Side-chain changes in a minibinder against a bacterial DUF882 protein

We started with a 66-residue minibinder whose first and third helices lay against a bacterial DUF882 domain-containing protein. Every structure and outcome here was a computer's prediction about that interface, and none came from a laboratory.

The target: MHRRRFDRRTILKAAAGGAFLLLSGNAIPREASAGIVPPGPRGKLSLYHTHTGERLSVAYRDVRGRYDPGAVSALNRILRCHYTGEIAEIDLRVIDFIESVERNLGGGKEIHVVSGYRSPEYNAKLLREGRGVARNSLHLQGKAIDLRIPGIRLDSLREAALRLREGGVGYYPGSGFVHIDSGRFRVW

The starting design: QFDEDLMDPDEAQERFLKKYLTEQVRKGSPEGARLLRAMQAAKNEEELIEAMDEANEAQYRAFLAQ

Folding the sequences together gives this model.
């Protein structure tokens, strides 16, 4: 029986030419840092996916910053490309980002996900339809989530995300969502 | 659907920052004028991203001061 392994990697660039690749390649390490991570609030999320109708309520990160693999798998599943059904590993930094936003808005709210991972096929479809997506979208990398929170003004959601300065924040009031990503800090 | 919904997020950010900086220039901001000129003078994507990052920091500082 073979075990499946999740493998996250990093790559160097450009900076030193292609061979900078990583010095000896560390796979995504176990969370050995869990023994040195300061205590913090539990990571909990309640999600509703607007395209699939699926709901998930889960505690995915404990007070020591350790992630529950089963909860993370469930998050990857609900955040999959709804068009193709393809599942990707969602960047935990963007999951933590949306958790922090919701907690700073009072907690206990259901986040309505408009889009998580976008498969290349789905992203190409949206580009063809002129839907305001990028060829190199962070959604293609599992690093972005489009969301709203019923009962919270969309501009208030945006402001809460901006104050955290944890990644990119985009404002789409016409479509009724805020884009949040784990890329460099930038606002639009 | 709005035009911004059809626009690449990077193009949306550029449009947002140019609008912000144009208003700052109208208010007589020397920093606004310098930042807008830096975005307009960018010769490639790397220079444009650097100029936009600097402009984004200026806008964010103004947001925090409100």
């Amino acid at each position: 029986m073979h075990r499946r392994r999740f493998d996250r990697r990093t790559i160097l660039k450009a900076a030193a030419g292609g061979a900078f690749l990583l010095l000896s390649g560390n796979a995504i390490p176990r969370e050995a840092s869990a023994g040195i991570v300061p205590p913090g609030p539990r990571g909990k999320l309640s999600l509703y996916h607007t395209h699939t109708g699926e709901r998930l309520s889960v505690a995915y990160r404990d007070v020591r910053g350790r992630y529950d693999p089963g909860a993370v798998s469930a998050l990857n599943r609900i955040l999959r490309c709804h068009y193709t059904g393809e599942i990707a590993e969602i960047d935990l930094r963007v999951i933590d980002f949306i958790e922090s936003v919701e907690r700073n808005l009072g907690g206990g709210k259901e986040i309505h996900v408009v889009s998580g991972y976008r498969s290349p096929e789905y992203n190409a479809k949206l580009l063809r339809e002129g839907r305001g997506v990028a060829r190199n979208s962070l959604h293609l990398q599992g690093k972005a989530i489009d969301l709203r929170i019923p009962g919270i003004r969309l501009d208030s959601l945006r402001e809460a995300a901006l104050r955290l300065r944890e990644g990119g924040v985009g404002y789409y009031p016409g479509s009724g969502f805020v884009h949040i990503d784990s890329g460099r800090f930038r606002v639009w | 659907q709005f035009d911004e919904d059809l626009m690449d997020p990077d193009e949306a950010q550029e449009r947002f920052l140019k609008k912000y900086l144009t208003e700052q220039v109208r208010k007589g901001s020397p920093e606004g004028a310098r930042l807008l000129r830096a975005m307009q003078a960018a010769k490639n994507e790397e220079e444009l991203i650097e100029a936009m990052d600097e402009a984004n920091e200026a806008q964010y500082r103004a947001f925090l001061a409100q």

From the binder's first helix, P9, A12, Q13 and F16 gathered around the target's W188. From the third, D53 and E57 formed salt bridges with the target's R184 and R165, while Y60 and F63 lay along the target's stretch from E159 to R165. The binder's opening loop reached target R131, A134 and S175. Each mutant changed the binder alone and was compared with the best design so far, which we'll call the template.

1. We began with F63Q, in the third helix, where the phenylalanine rested against the target's E159, L162 and R163. The predicted hold on the target was looser. No reliable pose emerged, so we could only infer that a polar amide was a poor substitute for a ring covering leucine and the greasy stems of charged residues.

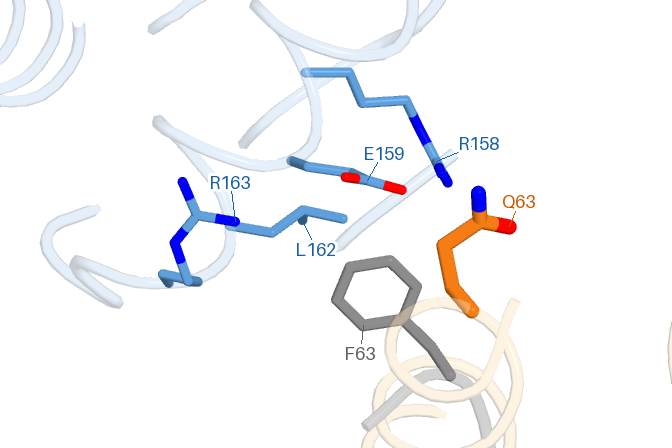
F63Q beside target R158, E159, L162 and R163, with the old side chain gray, the new one orange and target residues blue. Dashes in these pictures mark polar contacts in a single prediction; the description keeps to bonds found in a majority of the models.

2. P9E replaced a first-helix proline that leaned on the target's W188. Next to the template, this mutant was predicted to bind far better. The binder shifted, and the glutamate hydrogen-bonded to target S137 and the backbone of L138 while touching H179 and W188. Binder D3 and D10 gained salt bridges to target R131 and R184. Reaching polar partners that proline could not use probably outweighed having the target's like-charged D181 nearby. P9E went into the template.

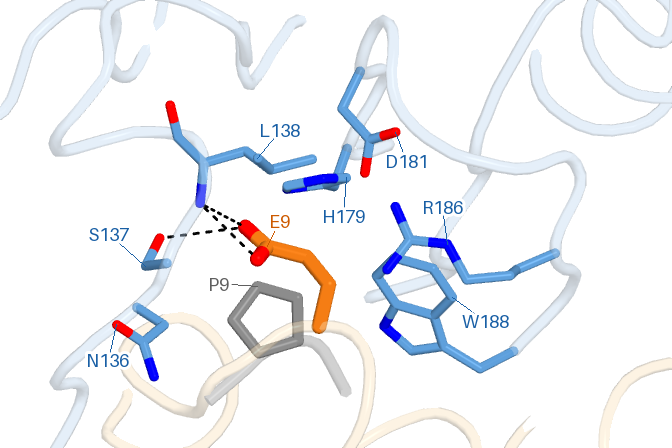
P9E near target S137, L138, H179, D181 and W188, with the old binder laid onto the new pose.

3. L6Q+D8F altered the opening loop, where L6 nestled against target L126, R131 and G132, and D8 hydrogen-bonded to the backbone of target N136. When the pair was modeled, the complex was greatly destabilized. Both new side chains only grazed the target, and in the shifted pose binder E9 lost its grip on target L138. Either lost loop contact may have helped to position that glutamate.

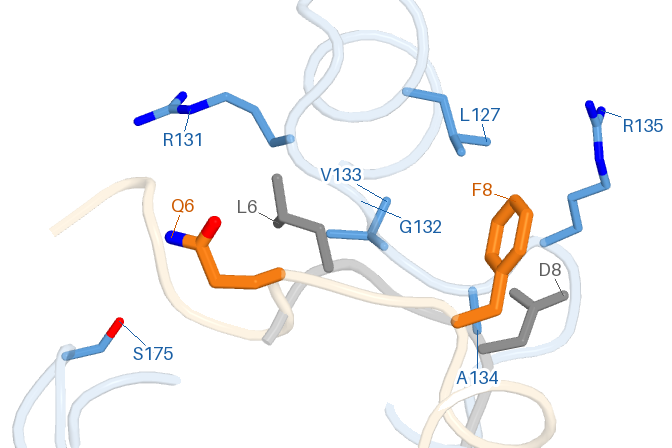
L6Q+D8F near target R131, G132, V133 and A134, with the old binder laid onto the new pose.

4. E57R reversed the charge of a third-helix residue that paired with the target's R165. Judged against the template, it conferred greatly diminished predicted binding. The mutant found no convincing pose, plausibly because an attraction had become a repulsion on an arginine-rich surface.

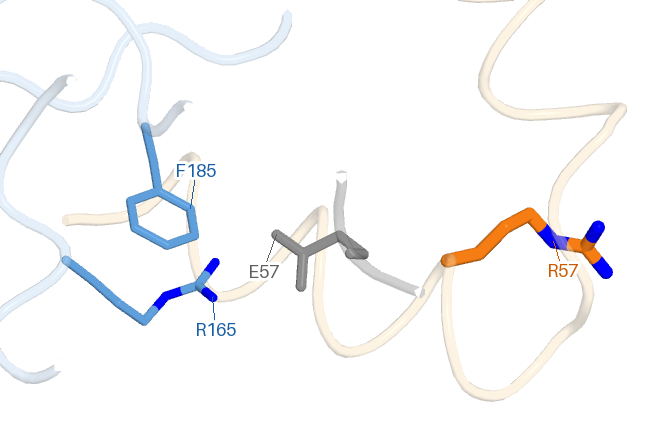
E57R beside target R165 and F185, with the mutant laid onto the template's pose.

5. D8L+L64E replaced the loop aspartate bonded to target N136 and a third-helix leucine that brushed target R163. The computed hold became much looser. The binder could not be placed with confidence. Losing the aspartate's hydrogen bond was one possible cause, but the two changes could not be separated.

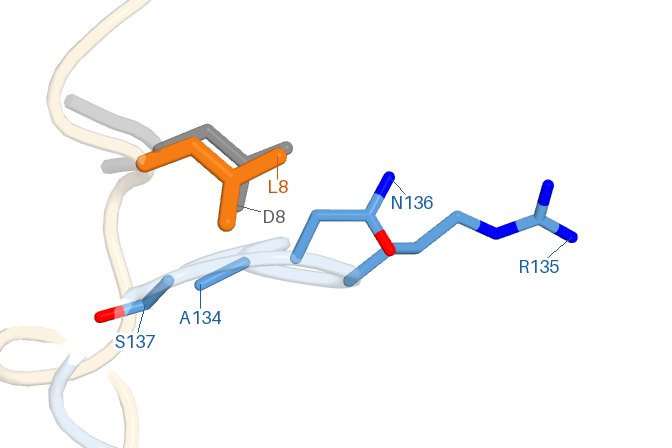
D8L near target A134, R135, N136 and S137, with the mutant laid onto the template's pose.

6. Q13L+E57N touched both contacting helices. Q13 had hydrogen-bonded to target R184 and lain against R186 and W188, while E57 had paired with target R165. This mutant was expected to bind worse than the template. The leucine kept the packing without the hydrogen bond, and the asparagine scarcely reached R165. Giving up those polar links likely cost more than was recovered by a new bond from binder Q59 to the backbone of target V187.

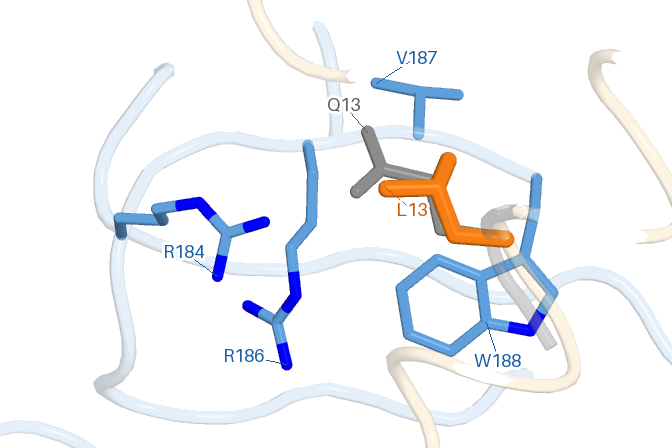
Q13L among target R184, R186, V187 and W188.

7. Q13L+A41G replaced the same glutamine along with a second-helix alanine that had no lasting target contact. In the model, the complex was strongly destabilized. The leucine again lay on target R186 and W188 and the glycine stayed clear, but binder E9 and Y60 lost packing against target L138 and L162. Glycine tends to weaken helices, so it may have unsettled the fold on top of the missing hydrogen bond.

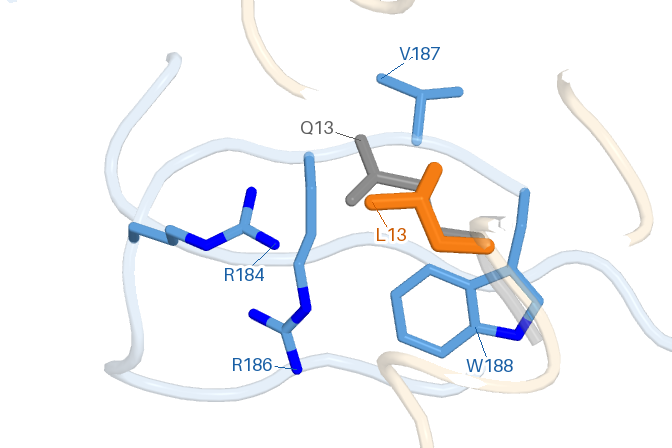
Q13L, from the Q13L+A41G mutant, beside target R184, R186, V187 and W188.

8. Q59F+Y60R changed neighbors in the third helix. Q59 had skimmed target V187, and Y60 had lain on target L162 and F185, bonding to the L162 backbone. Together they conferred improved predicted binding. The phenylalanine settled on V187, while the arginine bonded to the backbones of target L162 and R163 and lay along R165 and F185. As the pose moved, binder N56 and E57 also met F185, though E9 let go of target S137. Better coverage of this hydrophobic patch was a plausible reason, but neither change could claim it alone. Both were carried forward.

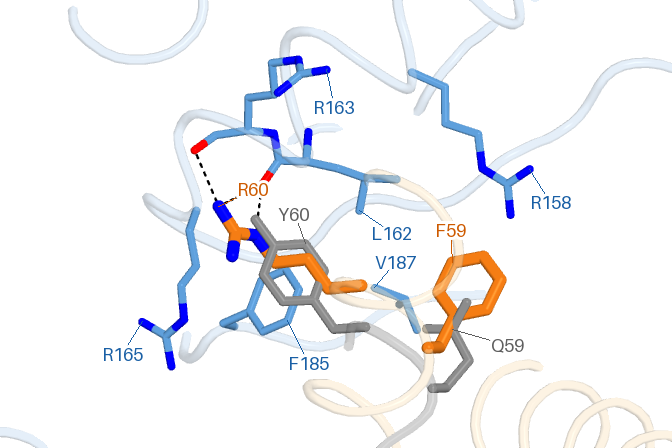
Q59F+Y60R among target L162, R163, R165, F185 and V187.

9. M7L exchanged a loop methionine that only just reached target G132. The predicted hold was neither tighter nor looser. Leucine made similarly glancing contact with target G132 and V133, suggesting that little depended on this side chain. The template kept its methionine.

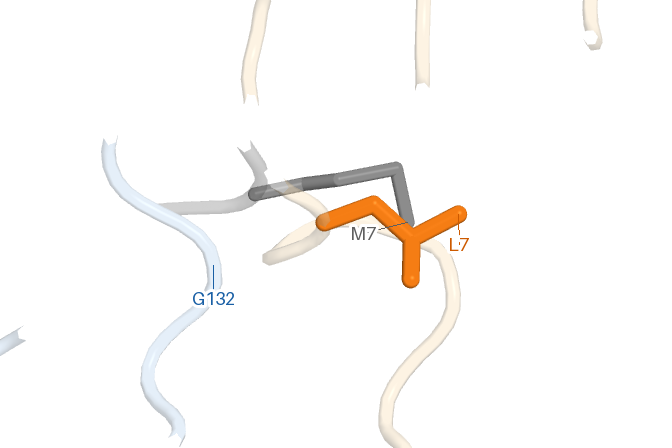
M7L next to target G132.

10. L64W enlarged a third-helix residue that now rested on target R163. Compared with the template, the mutant was predicted to bind much worse. Tryptophan still touched R163, but the binder moved, breaking the salt bridge from E57 to target R165 and the bond from R60 to the backbone of target L162. The bulky ring probably levered the helix out of place.

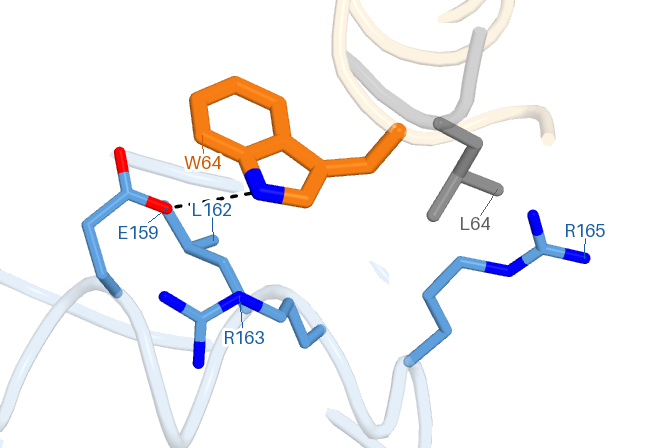
L64W near target E159, L162, R163 and R165, with the old binder laid onto the new pose.

11. Q13M+R60Y replaced the glutamine lying on target R186 and W188, and the arginine bonded to the backbones of target L162 and R163. The modeled complex was destabilized. Tyrosine reproduced the arginine's contacts, whereas methionine kept only R186. The pose shifted, giving binder D5 a salt bridge to target R118 but taking F63 off target R158. Lost contact with W188 may have mattered, although the tyrosine could not be ruled out.

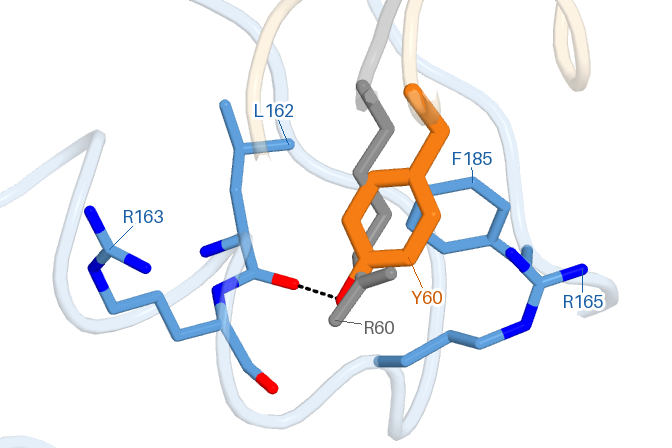
R60Y beside target L162, R163, R165 and F185.

12. D8F+D10Y swapped two aspartates for aromatics. D8 had touched target A134 and shared a backbone hydrogen bond with G132, while D10, in the first helix, had no steady partner in this template. The pair conferred diminished predicted binding. The binder moved, leaving the phenylalanine just brushing target A134 and R135, and the tyrosine target R184. Negative charge near those arginines had apparently been traded for rings with little to bury.

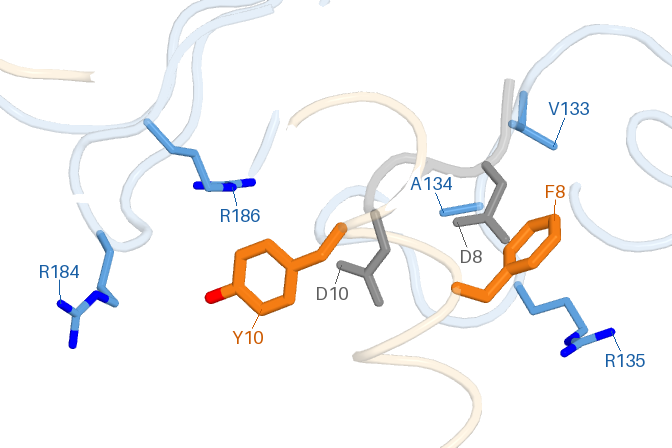
D8F+D10Y near target A134, R135, R184 and R186, with the old binder laid onto the new pose.

13. A12S+D53S replaced an alanine against target W188 and an aspartate paired with target R184. The expected hold was looser. In a shifted pose, S12 still met the tryptophan, but S53 had no steady contact. The missing salt bridge was a likely cost, and a hydroxyl may also have suited the ring less than alanine did.

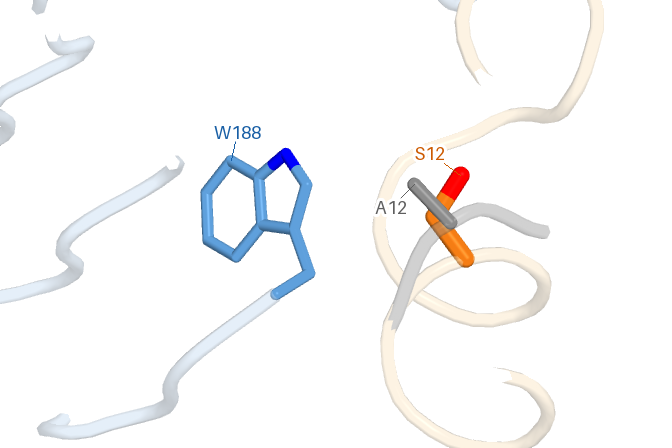
A12S against target W188.

14. Q13N+R34E shortened the glutamine on target R186 and W188 and reversed a second-helix charge that made no steady contact. This mutant was computed to bind better than the template. The asparagine stayed on R186 and hydrogen-bonded to the backbone of target V187, while E34 remained off the interface. With the pose adjusted, binder L6 regained target L126 and the D5 backbone bonded to target R118. The asparagine's new bond may have helped, as may a more negative binder facing a basic surface. Both changes joined the template.

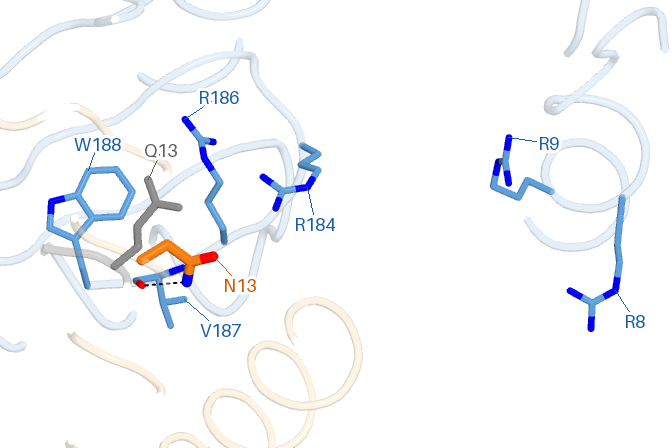
Q13N with target R8, R9, R184, R186, V187 and W188.

15. N13M replaced that asparagine, with its packing on target R186 and its bond to V187. When it was modeled, the complex was destabilized. Methionine kept the packing but lost the bond, and binder D10 lost a salt bridge to target R184. Made alone, this change supported the idea that position 13 needed a hydrogen-bonding side chain.

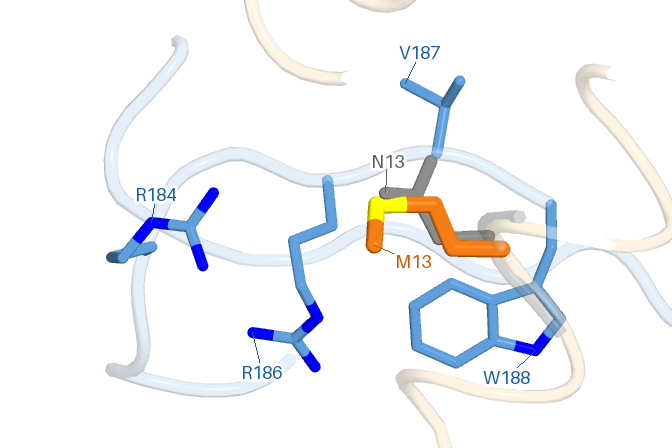
N13M among target R184, R186, V187 and W188.

16. E4S+F59I replaced a loop glutamate hydrogen-bonded to target Y122 and the phenylalanine on target V187. Against the template, they conferred weaker predicted binding. Serine found no steady partner, while isoleucine still met V187. The pose moved, and binder L6 lost packing on target L126, as did E57 on target R165 and F185. Either smaller side chain could have let the binder slip.

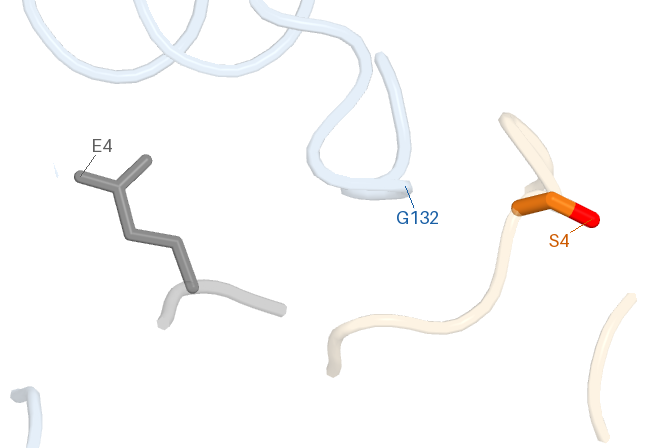
E4S near target G132, with the old binder laid onto the new pose.

17. E4D+I49R shortened the same glutamate bonded to target Y122 and replaced a third-helix isoleucine that grazed target R184. The predicted hold was essentially unchanged. D4 moved to target Y172, touching it and bonding through its own backbone, and R49 lay against R184. New contacts perhaps offset the lost one, and the template stayed as it was.

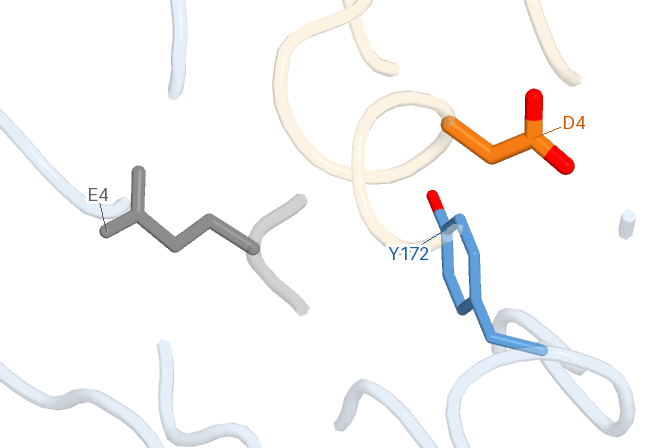
E4D beside target Y172, with the old binder laid onto the new pose.

The best design overall was therefore mutant 14, carrying P9E+Q13N+R34E+Q59F+Y60R. It was predicted, with a confidently modeled interface, to bind far better than the start.

Its sequence: QFDEDLMDEDEANERFLKKYLTEQVRKGSPEGAELLRAMQAAKNEEELIEAMDEANEAFRRAFLAQ

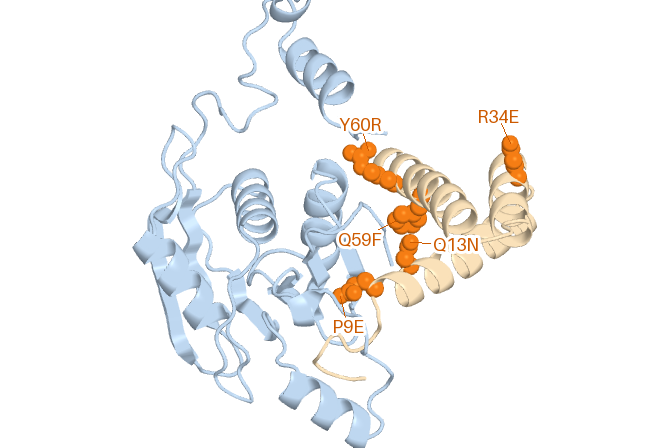
The final complex, with the target pale blue, the binder pale orange and side chains that differ from the start as orange spheres.

So what did this target want? In the binder's first helix, the predictions favored glutamate at 9, reaching target S137, L138 and H179, and a small amide at 13, bonding to the backbone of target V187. Binder A12 and F16 lay on target W188 throughout the successive templates. Acids at binder positions 10, 53 and 57 suited the target's R184, R186 and R165. In the third helix, the favored arrangement had phenylalanine at 63 on target L162, leucine at 64 on target R163, and the F59 and R60 pair over target V187 and F185. The opening loop did best with its acids and L6 retained, while position 7 accepted leucine as readily as methionine.

The clearest things to avoid, according to single changes, were a positive charge at binder position 57, a very bulky ring at 64, a polar amide at 63 and methionine at 13. Combined changes also argued, less directly, against leucine at 13, hydrophobic residues at 8 and glycine within the second helix.